Fitting a helical minibinder to a phage integrase family protein

A surface rich in leucines and aromatic rings, with charged and polar groups among them, poses a chemical problem: a binder must cover the nonpolar parts without stranding the polar ones. The site here was such a surface, on a phage integrase family protein with a SAM-like domain from Micromonospora olivasterospora.

Target sequence: MDAEDVGRRRRRIVVQGPLAPFADGLREDLAGQGFSPDTIVDHVHRLADLSRWLVERGLVTGELTSMVVREFQQERRSVGVRAGSSERALAPMLGYLRRLGAVPPPAAMAAVTPVDVLLSEYRRYLEDERGLAAGTVKHYLRCARTFLTGLPGPLETVG

Starting binder: MSNKEKLKELKEMKEAVKKRFDKFVEGERRQSDDPEYIKELIELFRYLLELILKRIDEEEKKLR

Co-folded model of the target and the binder:
């Protein structure tokens, strides 16, 4: 196999799912910021991983909140994926999506809120113990968030 | 705020959670004519309520 054949087949990352439309723009954005070609490829892989993960959860681009990102990070860590799991590693990709207005803005606070912790735990229950389909889990999480945000008093002081 | 005042606030929050649940279910009944959906919603939300009440109990324990 000569070098020309290798070059033609290299770098054929196909981003599938809800984040697919952003792959080319991400490449251009990171190149404009001075990232090396190899580093840009790494970020496109992270975009692809996140996009696949969103499909598995039945989530769309507009639901990619900071809480959802933390869930993605936690899952990657739980299966031993260290590279590309930190906040710093995801920041260039997420920053691009947020600047476009394609995903919700980052939370006003940098830290995970008690509501976020509750919803993350509830998601695991719905998925793991009840085995509900991704669309159904999405529905009940939306209901749960609406319920939690309607509570009087400082729920954020719990936990 | 004193620990006594914080404990009173947590107790009131537990009651508010229960009251909110009843109102939330009633709102869902107005939007759905599927009794199996309402049954499932109530069942799944009881677990959510237990998570909330557990956290409130944990905060009360810190104040005693």
């Amino acid at each position: 196999m000569d070098a020309e054949d290798v070059g033609r087949r290299r770098r054929r990352i196909v981003v599938q799912g809800p984040l697919a439309p952003f792959a080319d723009g991400l490449r251009e954005d990171l190149a404009g910021q001075g990232f090396s070609p190899d580093t840009i490829v790494d970020h496109v892989h992270r975009l692809a991983d996140l996009s696949r993960w969103l499909v598995e959860r039945g989530l769309v681009t507009g639901e990619l909140t900071s809480m959802v990102v933390r869930e993605f990070q936690q899952e990657r860590r739980s299966v031993g994926v260290r590279a590309g799991s930190s906040e710093r590693a995801l920041a260039p990709m997420l920053g691009y999506l947020r600047r476009l207005g394609a995903v919700p803005p980052p939370a006003a606070m940098a830290a995970v809120t008690p509501v976020d912790v509750l919803l993350s735990e509830y998601r695991r229950y719905l998925e793991d113990e009840r085995g509900l389909a991704a669309g159904t889990v999405k529905h009940y999480l939306r209901c749960a968030r609406t319920f939690l945000t309607g509570l009087p008093g400082p729920l954020e002081t719990v936990g | 705020m004193s620990n006594k005042e914080k404990l009173k606030e947590l107790k009131e929050m537990k009651e508010a959670v229960k009251k909110r649940f009843d109102k939330f279910v009633e709102g869902e009944r107005r939007q759905s004519d599927d009794p199996e959906y309402i049954k499932e919603l109530i069942e799944l939300f009881r677990y959510l309520l237990e998570l909330i009440l557990k956290r409130i109990d944990e905060e009360e324990k810190k104040l005693r």

All structures were models, and every statement about binding is a prediction drawn from a computed interface, never a measurement.

The 64-residue binder met the site with two helices. Helix 1 lay against target Phe147 and the loop after it, while helix 2 ran from target His139 and Tyr140, past Tyr122, to Val158. All changes were in the binder, and residues numbered above 100 belong to the target. Each candidate was built on the running best and compared with it.

1. With p.Leu44Asn/p.Ile52Val, predicted affinity fell. On helix 2, Leu44 had touched target Leu126, Arg130 and Tyr140; asparagine hydrogen-bonded to Arg130 but lost Tyr140. Further along, Ile52 had rested on Phe147 and Leu148, whereas the shorter valine only grazed Leu118 and Leu148. The new hydrogen bond apparently did not repay the lost nonpolar contact, and the starting design remained the running best.

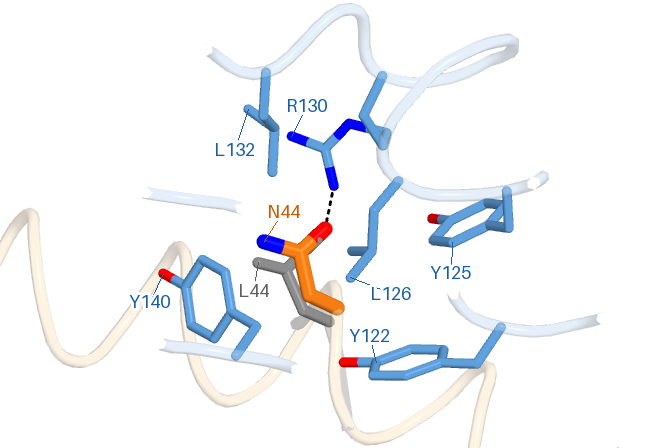
The p.Leu44Asn change beside target Tyr122, Leu126, Arg130 and Tyr140, with the old side chain gray, the new one orange and target residues blue. These views use one predicted model apiece and draw its polar contacts as dashes; the text goes by what most predictions agree on, which may be fewer bonds.

2. The pair p.Glu40Phe/p.Ile52Asp was predicted to bind far worse. No reliable placement of the binder emerged, so the new contacts were unknown. Phenylalanine could not have made the hydrogen bond from Glu40 to target Tyr140, and aspartate put a charge where Ile52 had met Phe147 and Leu148. Either could have been costly.

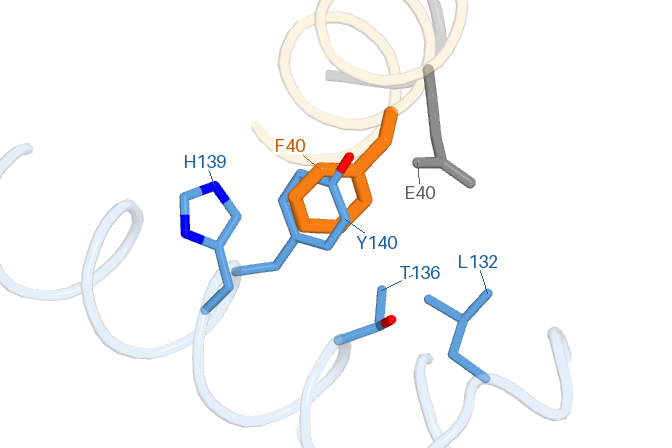
The p.Glu40Phe variant laid onto the earlier design's pose, near target Leu132, Thr136, His139 and Tyr140.

3. Predicted affinity rose with p.Tyr47Lys/p.Arg55Tyr. Lys47 kept the old tyrosine's contacts with target Tyr122 and Tyr125, presumably through its methylene chain. Arg55 had formed a salt bridge with Glu121 and touched Leu118 and Val158; Tyr55 settled against Pro114 and Leu155 instead. A ring may have suited that nonpolar patch, though neither change was tested alone. Both were carried forward.

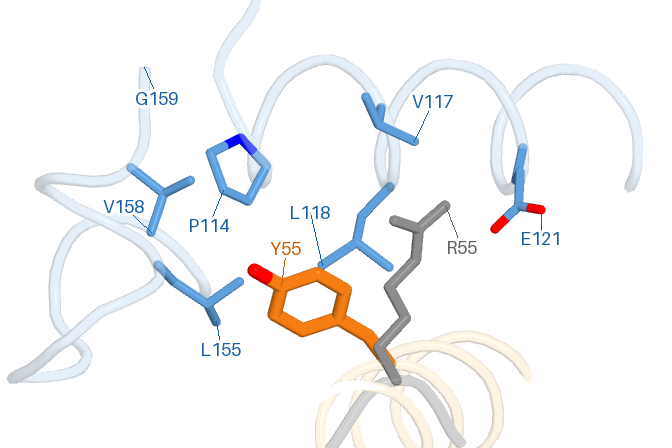
The p.Arg55Tyr change among target Pro114, Leu118, Glu121, Leu155 and Val158.

4. For p.Phe45Met/p.Tyr55His, predicted binding was about the same. Methionine, in the middle of helix 2, reproduced the phenylalanine's contacts with target Cys143, Ala144 and Phe147, suggesting that a flexible nonpolar chain could serve there. His55 left Pro114 and Leu155 for Thr113 and a hydrogen bond to Glu121. Neither change was retained.

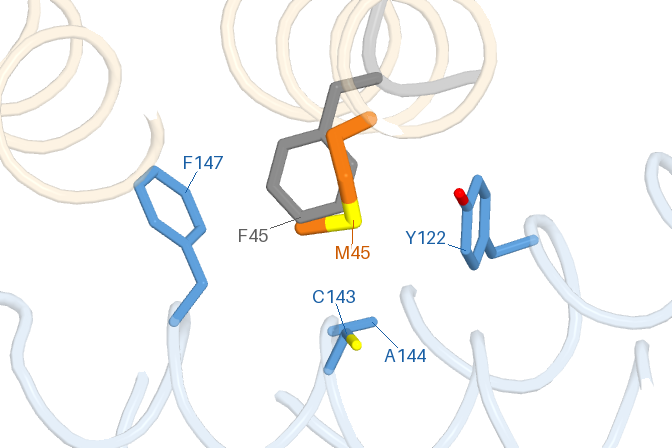
The p.Phe45Met change near target Cys143, Ala144 and Phe147, with the old binder laid onto the new pose.

5. The changes p.Arg20Gly/p.Leu44Arg were predicted to diminish binding sharply. On helix 1, Arg20 had hydrogen-bonded to the backbone of target Thr146 and Phe147 and lain along Gly150 and Leu151; glycine merely brushed Phe147, and binder Phe21 and Phe24 lost that ring too. Arg44 gave up Leu126, Arg130 and Leu132. Glycine may have loosened the helix, and the new arginine may have been repelled by target Arg130.

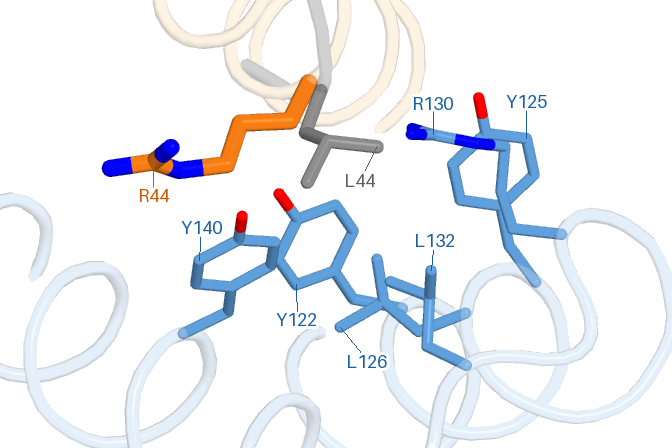
The p.Leu44Arg change beside target Tyr122, Leu126, Arg130, Leu132 and Tyr140.

6. Predicted affinity fell steeply with p.Tyr37Met/p.Ile52Phe. Early in helix 2, Tyr37 had hydrogen-bonded to target His139 and leaned on Tyr140, but methionine found no lasting partner. Phe52 reached Leu118, Leu148, Leu151 and Leu155 while losing Phe147, and the contacts of helix 1 shifted. The bulkier ring may have displaced the binder just as it lost a polar anchor.

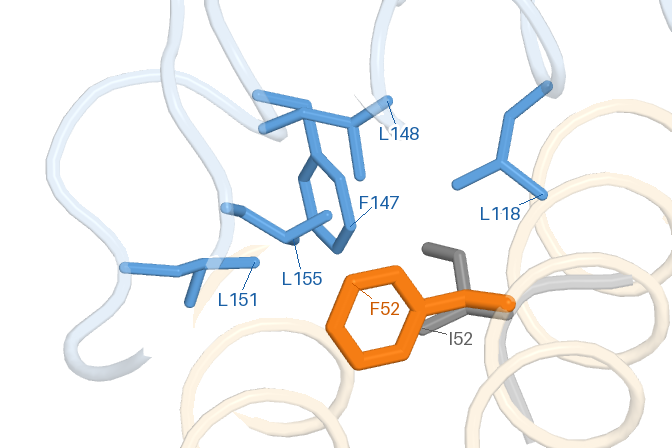
The p.Ile52Phe change among target Leu118, Phe147, Leu148, Leu151 and Leu155.

7. The candidate carrying p.Leu44Asn/p.Tyr55His was predicted to bind much worse. Asn44 again hydrogen-bonded to target Arg130, at the expense of Leu132 and Tyr140. His55 only skimmed Pro114, Leu118 and Leu155, without its earlier bond to Glu121. Since histidine had been tolerated in candidate 4, suspicion fell mainly on the loss of Leu44, though the comparison was indirect.

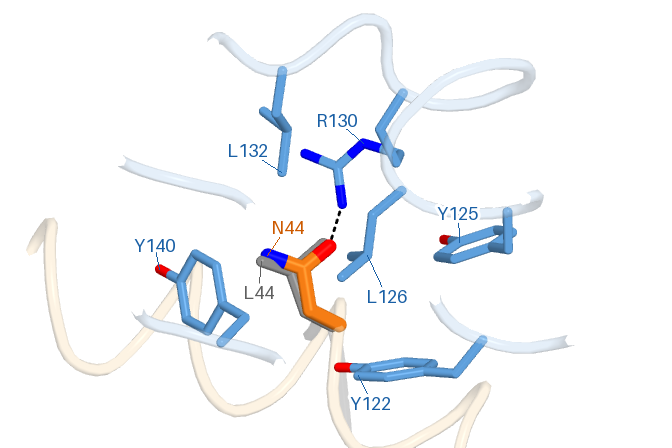
The p.Leu44Asn change with target Tyr122, Leu126, Arg130, Leu132 and Tyr140.

8. Combining p.Tyr37Val/p.Ile52Phe brought a large fall in predicted affinity. Valine, short and nonpolar, replaced neither the hydrogen bond to target His139 nor the contact with Tyr140. Phe52 again traded Phe147 for a wider spread of leucines, and binder Phe21 and Phe24 lost Phe147 and Cys143, respectively. As in candidate 6, the two positions' effects could not be separated.

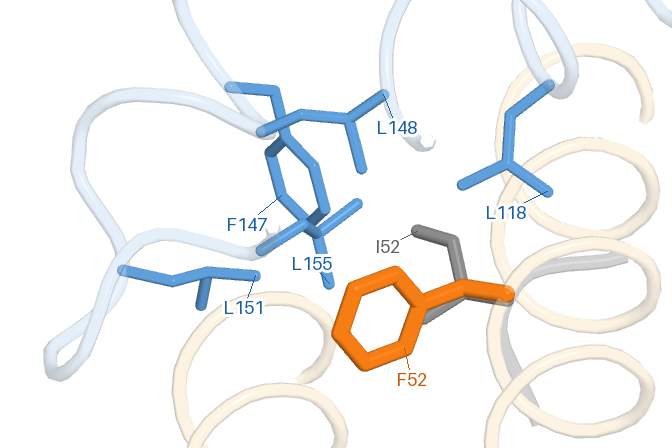
The p.Ile52Phe change facing target Leu118, Phe147, Leu148, Leu151 and Leu155.

9. The pair p.Ala16Gly/p.Glu43Ser left predicted affinity essentially unchanged. Ala16, on helix 1, had touched target Pro152, while glycine just brushed Leu151. Ser43 lost the glutamate's salt bridge and scarcely reached Arg130. Both original contacts thus seemed dispensable, perhaps because they lay at the rim, where water weakens ion pairs. The running best stood.

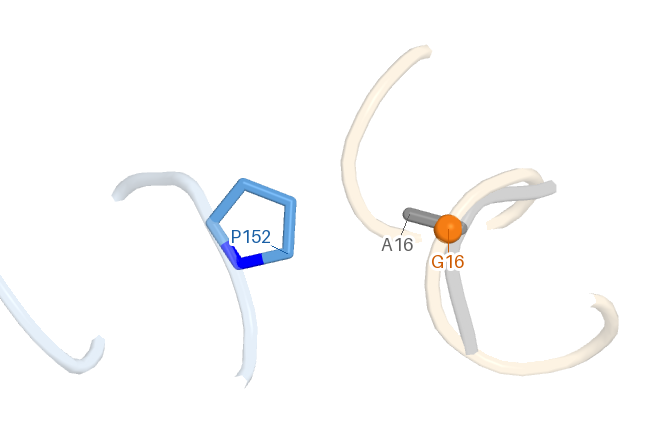
The p.Ala16Gly change beside target Pro152.

10. With p.Phe21Asp/p.Tyr37Glu, the binder was predicted to bind far worse. Phe21 had rested against target Phe147, and Tyr37 against His139 and Tyr140; neither acid held a contact. Binder Arg20 also lost its hydrogen bonds to the target backbone. Carboxylates are costly to strip of water and were probably poor substitutes for rings on this aromatic surface.

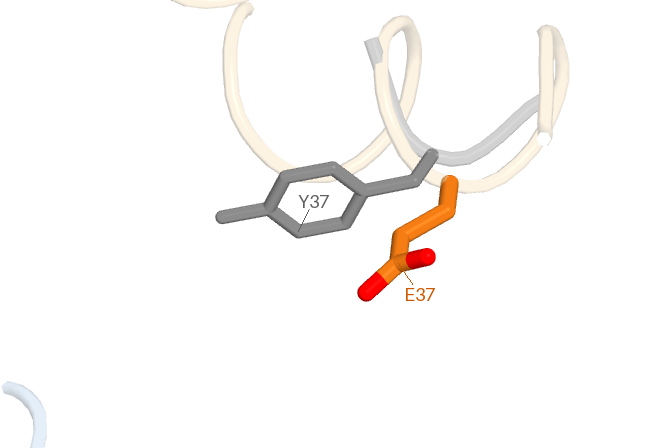
The p.Tyr37Glu change, with the old binder laid onto the new pose and no target residue close enough to draw.

11. The changes p.Leu48Phe/p.Glu59Leu were predicted to boost binding. Leu48, central in helix 2, had touched target Tyr122 and Ala144; phenylalanine kept both and extended to Leu119, Phe147 and Leu148. Near the helix end, Glu59 had lacked a stable partner in the running best, and leucine only grazed Val158. Better filling of the pocket at 48 was the likelier explanation. Both changes joined the running best.

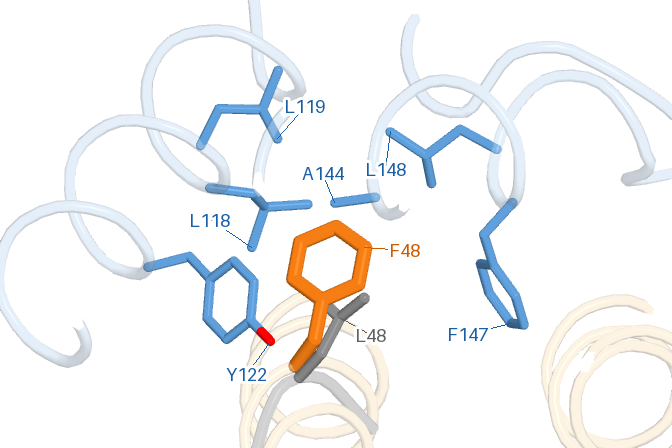
The p.Leu48Phe change among target Leu119, Tyr122, Ala144, Phe147 and Leu148.

12. Predicted affinity dropped heavily for p.Leu10Trp/p.Ala16Met/p.Tyr37Thr. On helix 1, tryptophan lost the contact Leu10 had made with target Val158, while Met16 simply kept the alanine's contact with Pro152. Threonine, despite its hydroxyl, engaged neither His139 nor Tyr140, probably for lack of reach. Contacts were lost at both ends of the site, so no single change could be blamed.

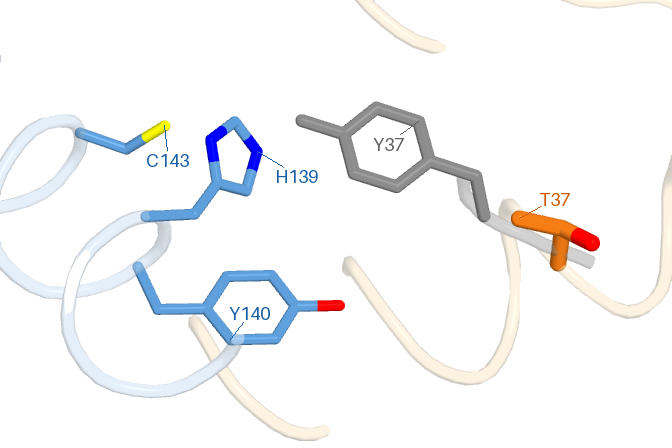
The p.Tyr37Thr change near target His139, Tyr140 and Cys143.

13. With p.Arg20Gln/p.Lys23Arg/p.Phe45Met, predicted affinity rose. Gln20 kept the hydrogen bond to the backbone of target Phe147 and the contacts with Gly150 and Leu151, but dropped the bond to Thr146. Arg23 brushed Gly150, where lysine had made no consistent contact. Met45 retained Cys143 and Phe147 but not Ala144. The contacts did not explain the gain; all three changes were carried forward.

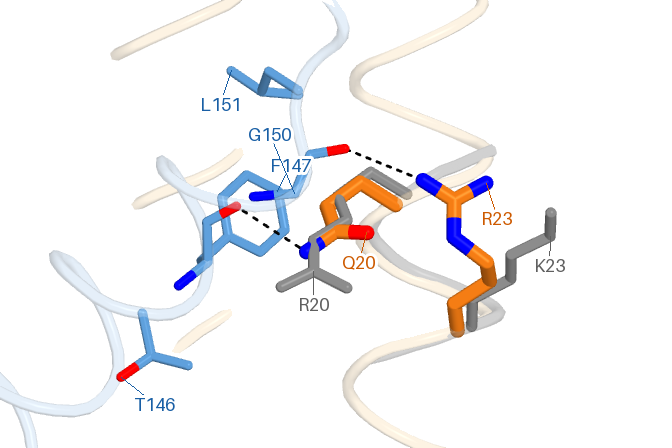
The p.Arg20Gln/p.Lys23Arg changes beside target Thr146, Phe147, Gly150 and Leu151.

14. The pair p.Phe48Pro/p.Ile52Met was predicted to bind worse. Proline still met target Tyr122, Ala144 and Phe147 but surrendered Leu118, Leu119 and Leu148, and its missing amide hydrogen may have strained the helix. Met52 lost the isoleucine's contact with Phe147 but reached Leu118, Leu148 and Leu151, possibly filling part of the vacated space. The running best was kept.

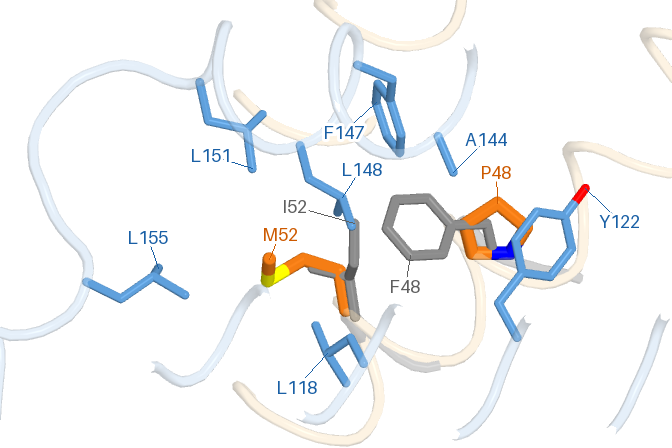
The p.Phe48Pro/p.Ile52Met changes among target Leu118, Tyr122, Ala144, Phe147, Leu148 and Leu155.

15. For p.Leu41Ile/p.Phe48Leu, predicted affinity fell a long way. Ile41 touched target Tyr140 just as leucine had, whereas Leu48 withdrew from Leu118, Leu119 and Leu148. That supported the case for a ring at 48, although isoleucine's branching could also have contributed. The contacts did not show why this candidate suffered more than the one with proline.

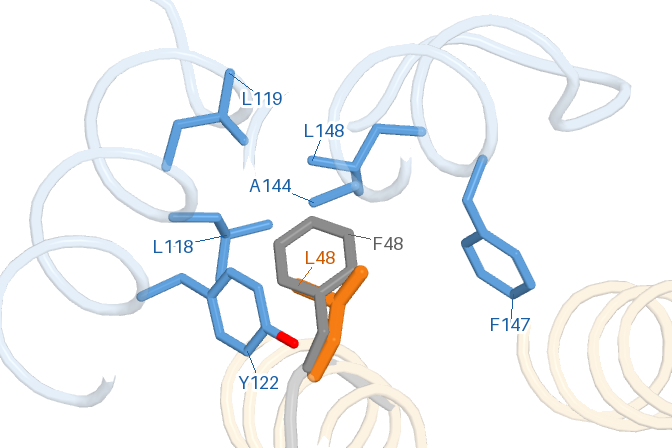
The p.Phe48Leu change among target Leu118, Leu119, Tyr122, Ala144, Phe147 and Leu148.

16. The changes p.Glu40Gln/p.Ile52Phe were predicted to diminish binding greatly. Gln40 lost the glutamate's contact with target Tyr140. Phe52 exchanged Phe147 and Leu155 for Leu118, Tyr122 and Leu148, and binder Met13 and Val17 lost contacts on helix 1. Phe52 had now fared badly with Tyr37 present as well as absent, suggesting that the ring itself fitted poorly.

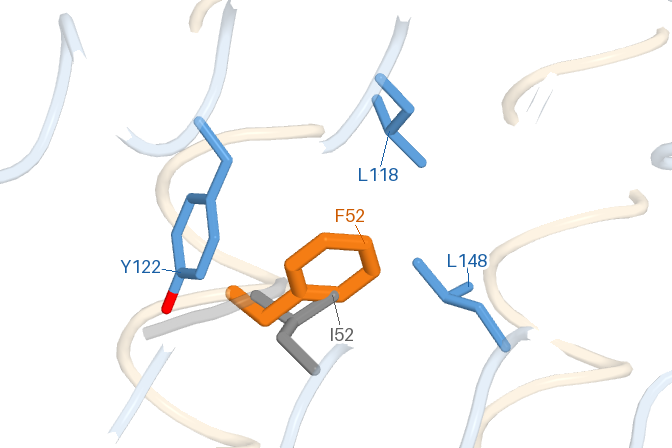
The p.Ile52Phe change near target Leu118, Tyr122 and Leu148, with the old binder laid onto the new pose.

17. With p.Met45Trp/p.Tyr55Phe came a steep fall in predicted affinity. Tryptophan kept target Cys143 and Phe147 and added Ala144, while Phe55 touched Pro114 as tyrosine had. These local contacts did not account for the loss. Binder Met13 lost Pro152 and Val158, and Gln20 lost Gly150, so the large indole may have nudged helix 1 aside, though the missing hydroxyl at 55 could also have mattered.

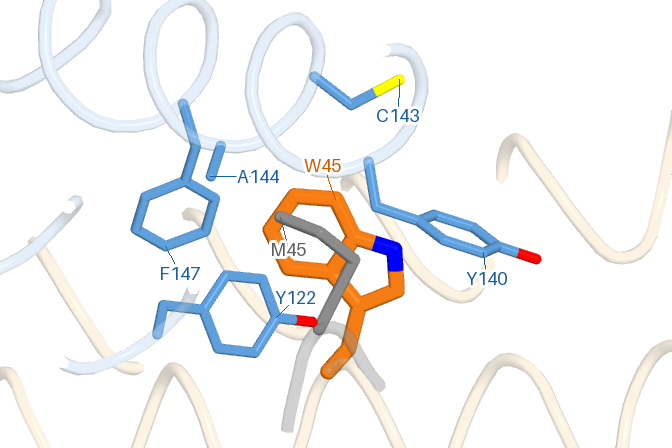
The p.Met45Trp change among target Tyr122, Tyr140, Cys143, Ala144 and Phe147.

18. The pair p.Glu40Met/p.Lys47Ala made little difference to predicted binding. Methionine lay against target Tyr140 as glutamate had, and Ala47 kept Tyr125 while losing Tyr122. Neither a charge at 40 nor a long side chain at 47 appeared essential. The changes were not retained.

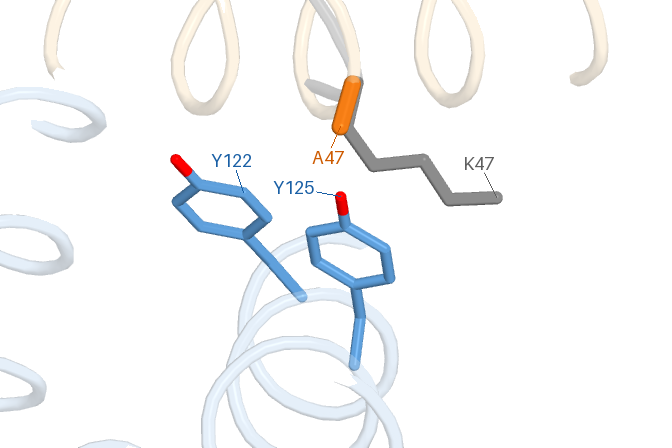
The p.Lys47Ala change beside target Tyr122 and Tyr125.

The best design overall was candidate 13, which combined p.Arg20Gln/p.Lys23Arg/p.Phe45Met/p.Tyr47Lys/p.Leu48Phe/p.Arg55Tyr/p.Glu59Leu. It was predicted to bind far better than the starting design, and its interface was modelled with confidence.

Final binder: MSNKEKLKELKEMKEAVKKQFDRFVEGERRQSDDPEYIKELIELMRKFLELILKYIDELEKKLR

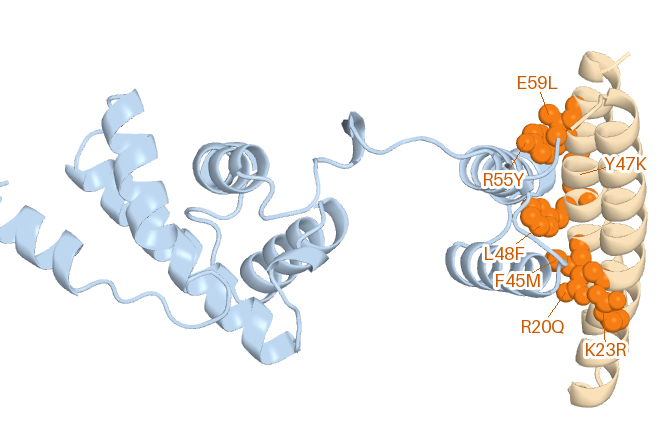
The whole final complex, with the target pale blue, the binder pale orange and side chains that differ from the start as orange spheres.

The predictions favored a closely fitted nonpolar core around target Phe147 and Tyr122, although changes always came in groups and each preference remains an inference. On binder helix 2, that meant phenylalanine at 48 to reach the target's leucines, isoleucine at 52, leucine at 44, and methionine or phenylalanine at 45. Tyrosine suited both ends, hydrogen-bonding to target His139 from position 37 and resting on Pro114 from 55. On helix 1, the favored design kept Val17, Phe21 and Phe24 against target Phe147, with a side chain at 20, such as glutamine, able to donate a hydrogen bond to its backbone.

Binder positions 16, 43 and 47 tolerated smaller residues, and salt bridges appeared optional. The predictions argued against polar residues at 44, acids at 21 or 52, glycine at 20, a smaller residue at 48 and the loss of Tyr37. They also discouraged adding bulk indiscriminately: phenylalanine at 52 and tryptophan at 45 each touched more of the target, yet appeared only in candidates predicted to bind far worse.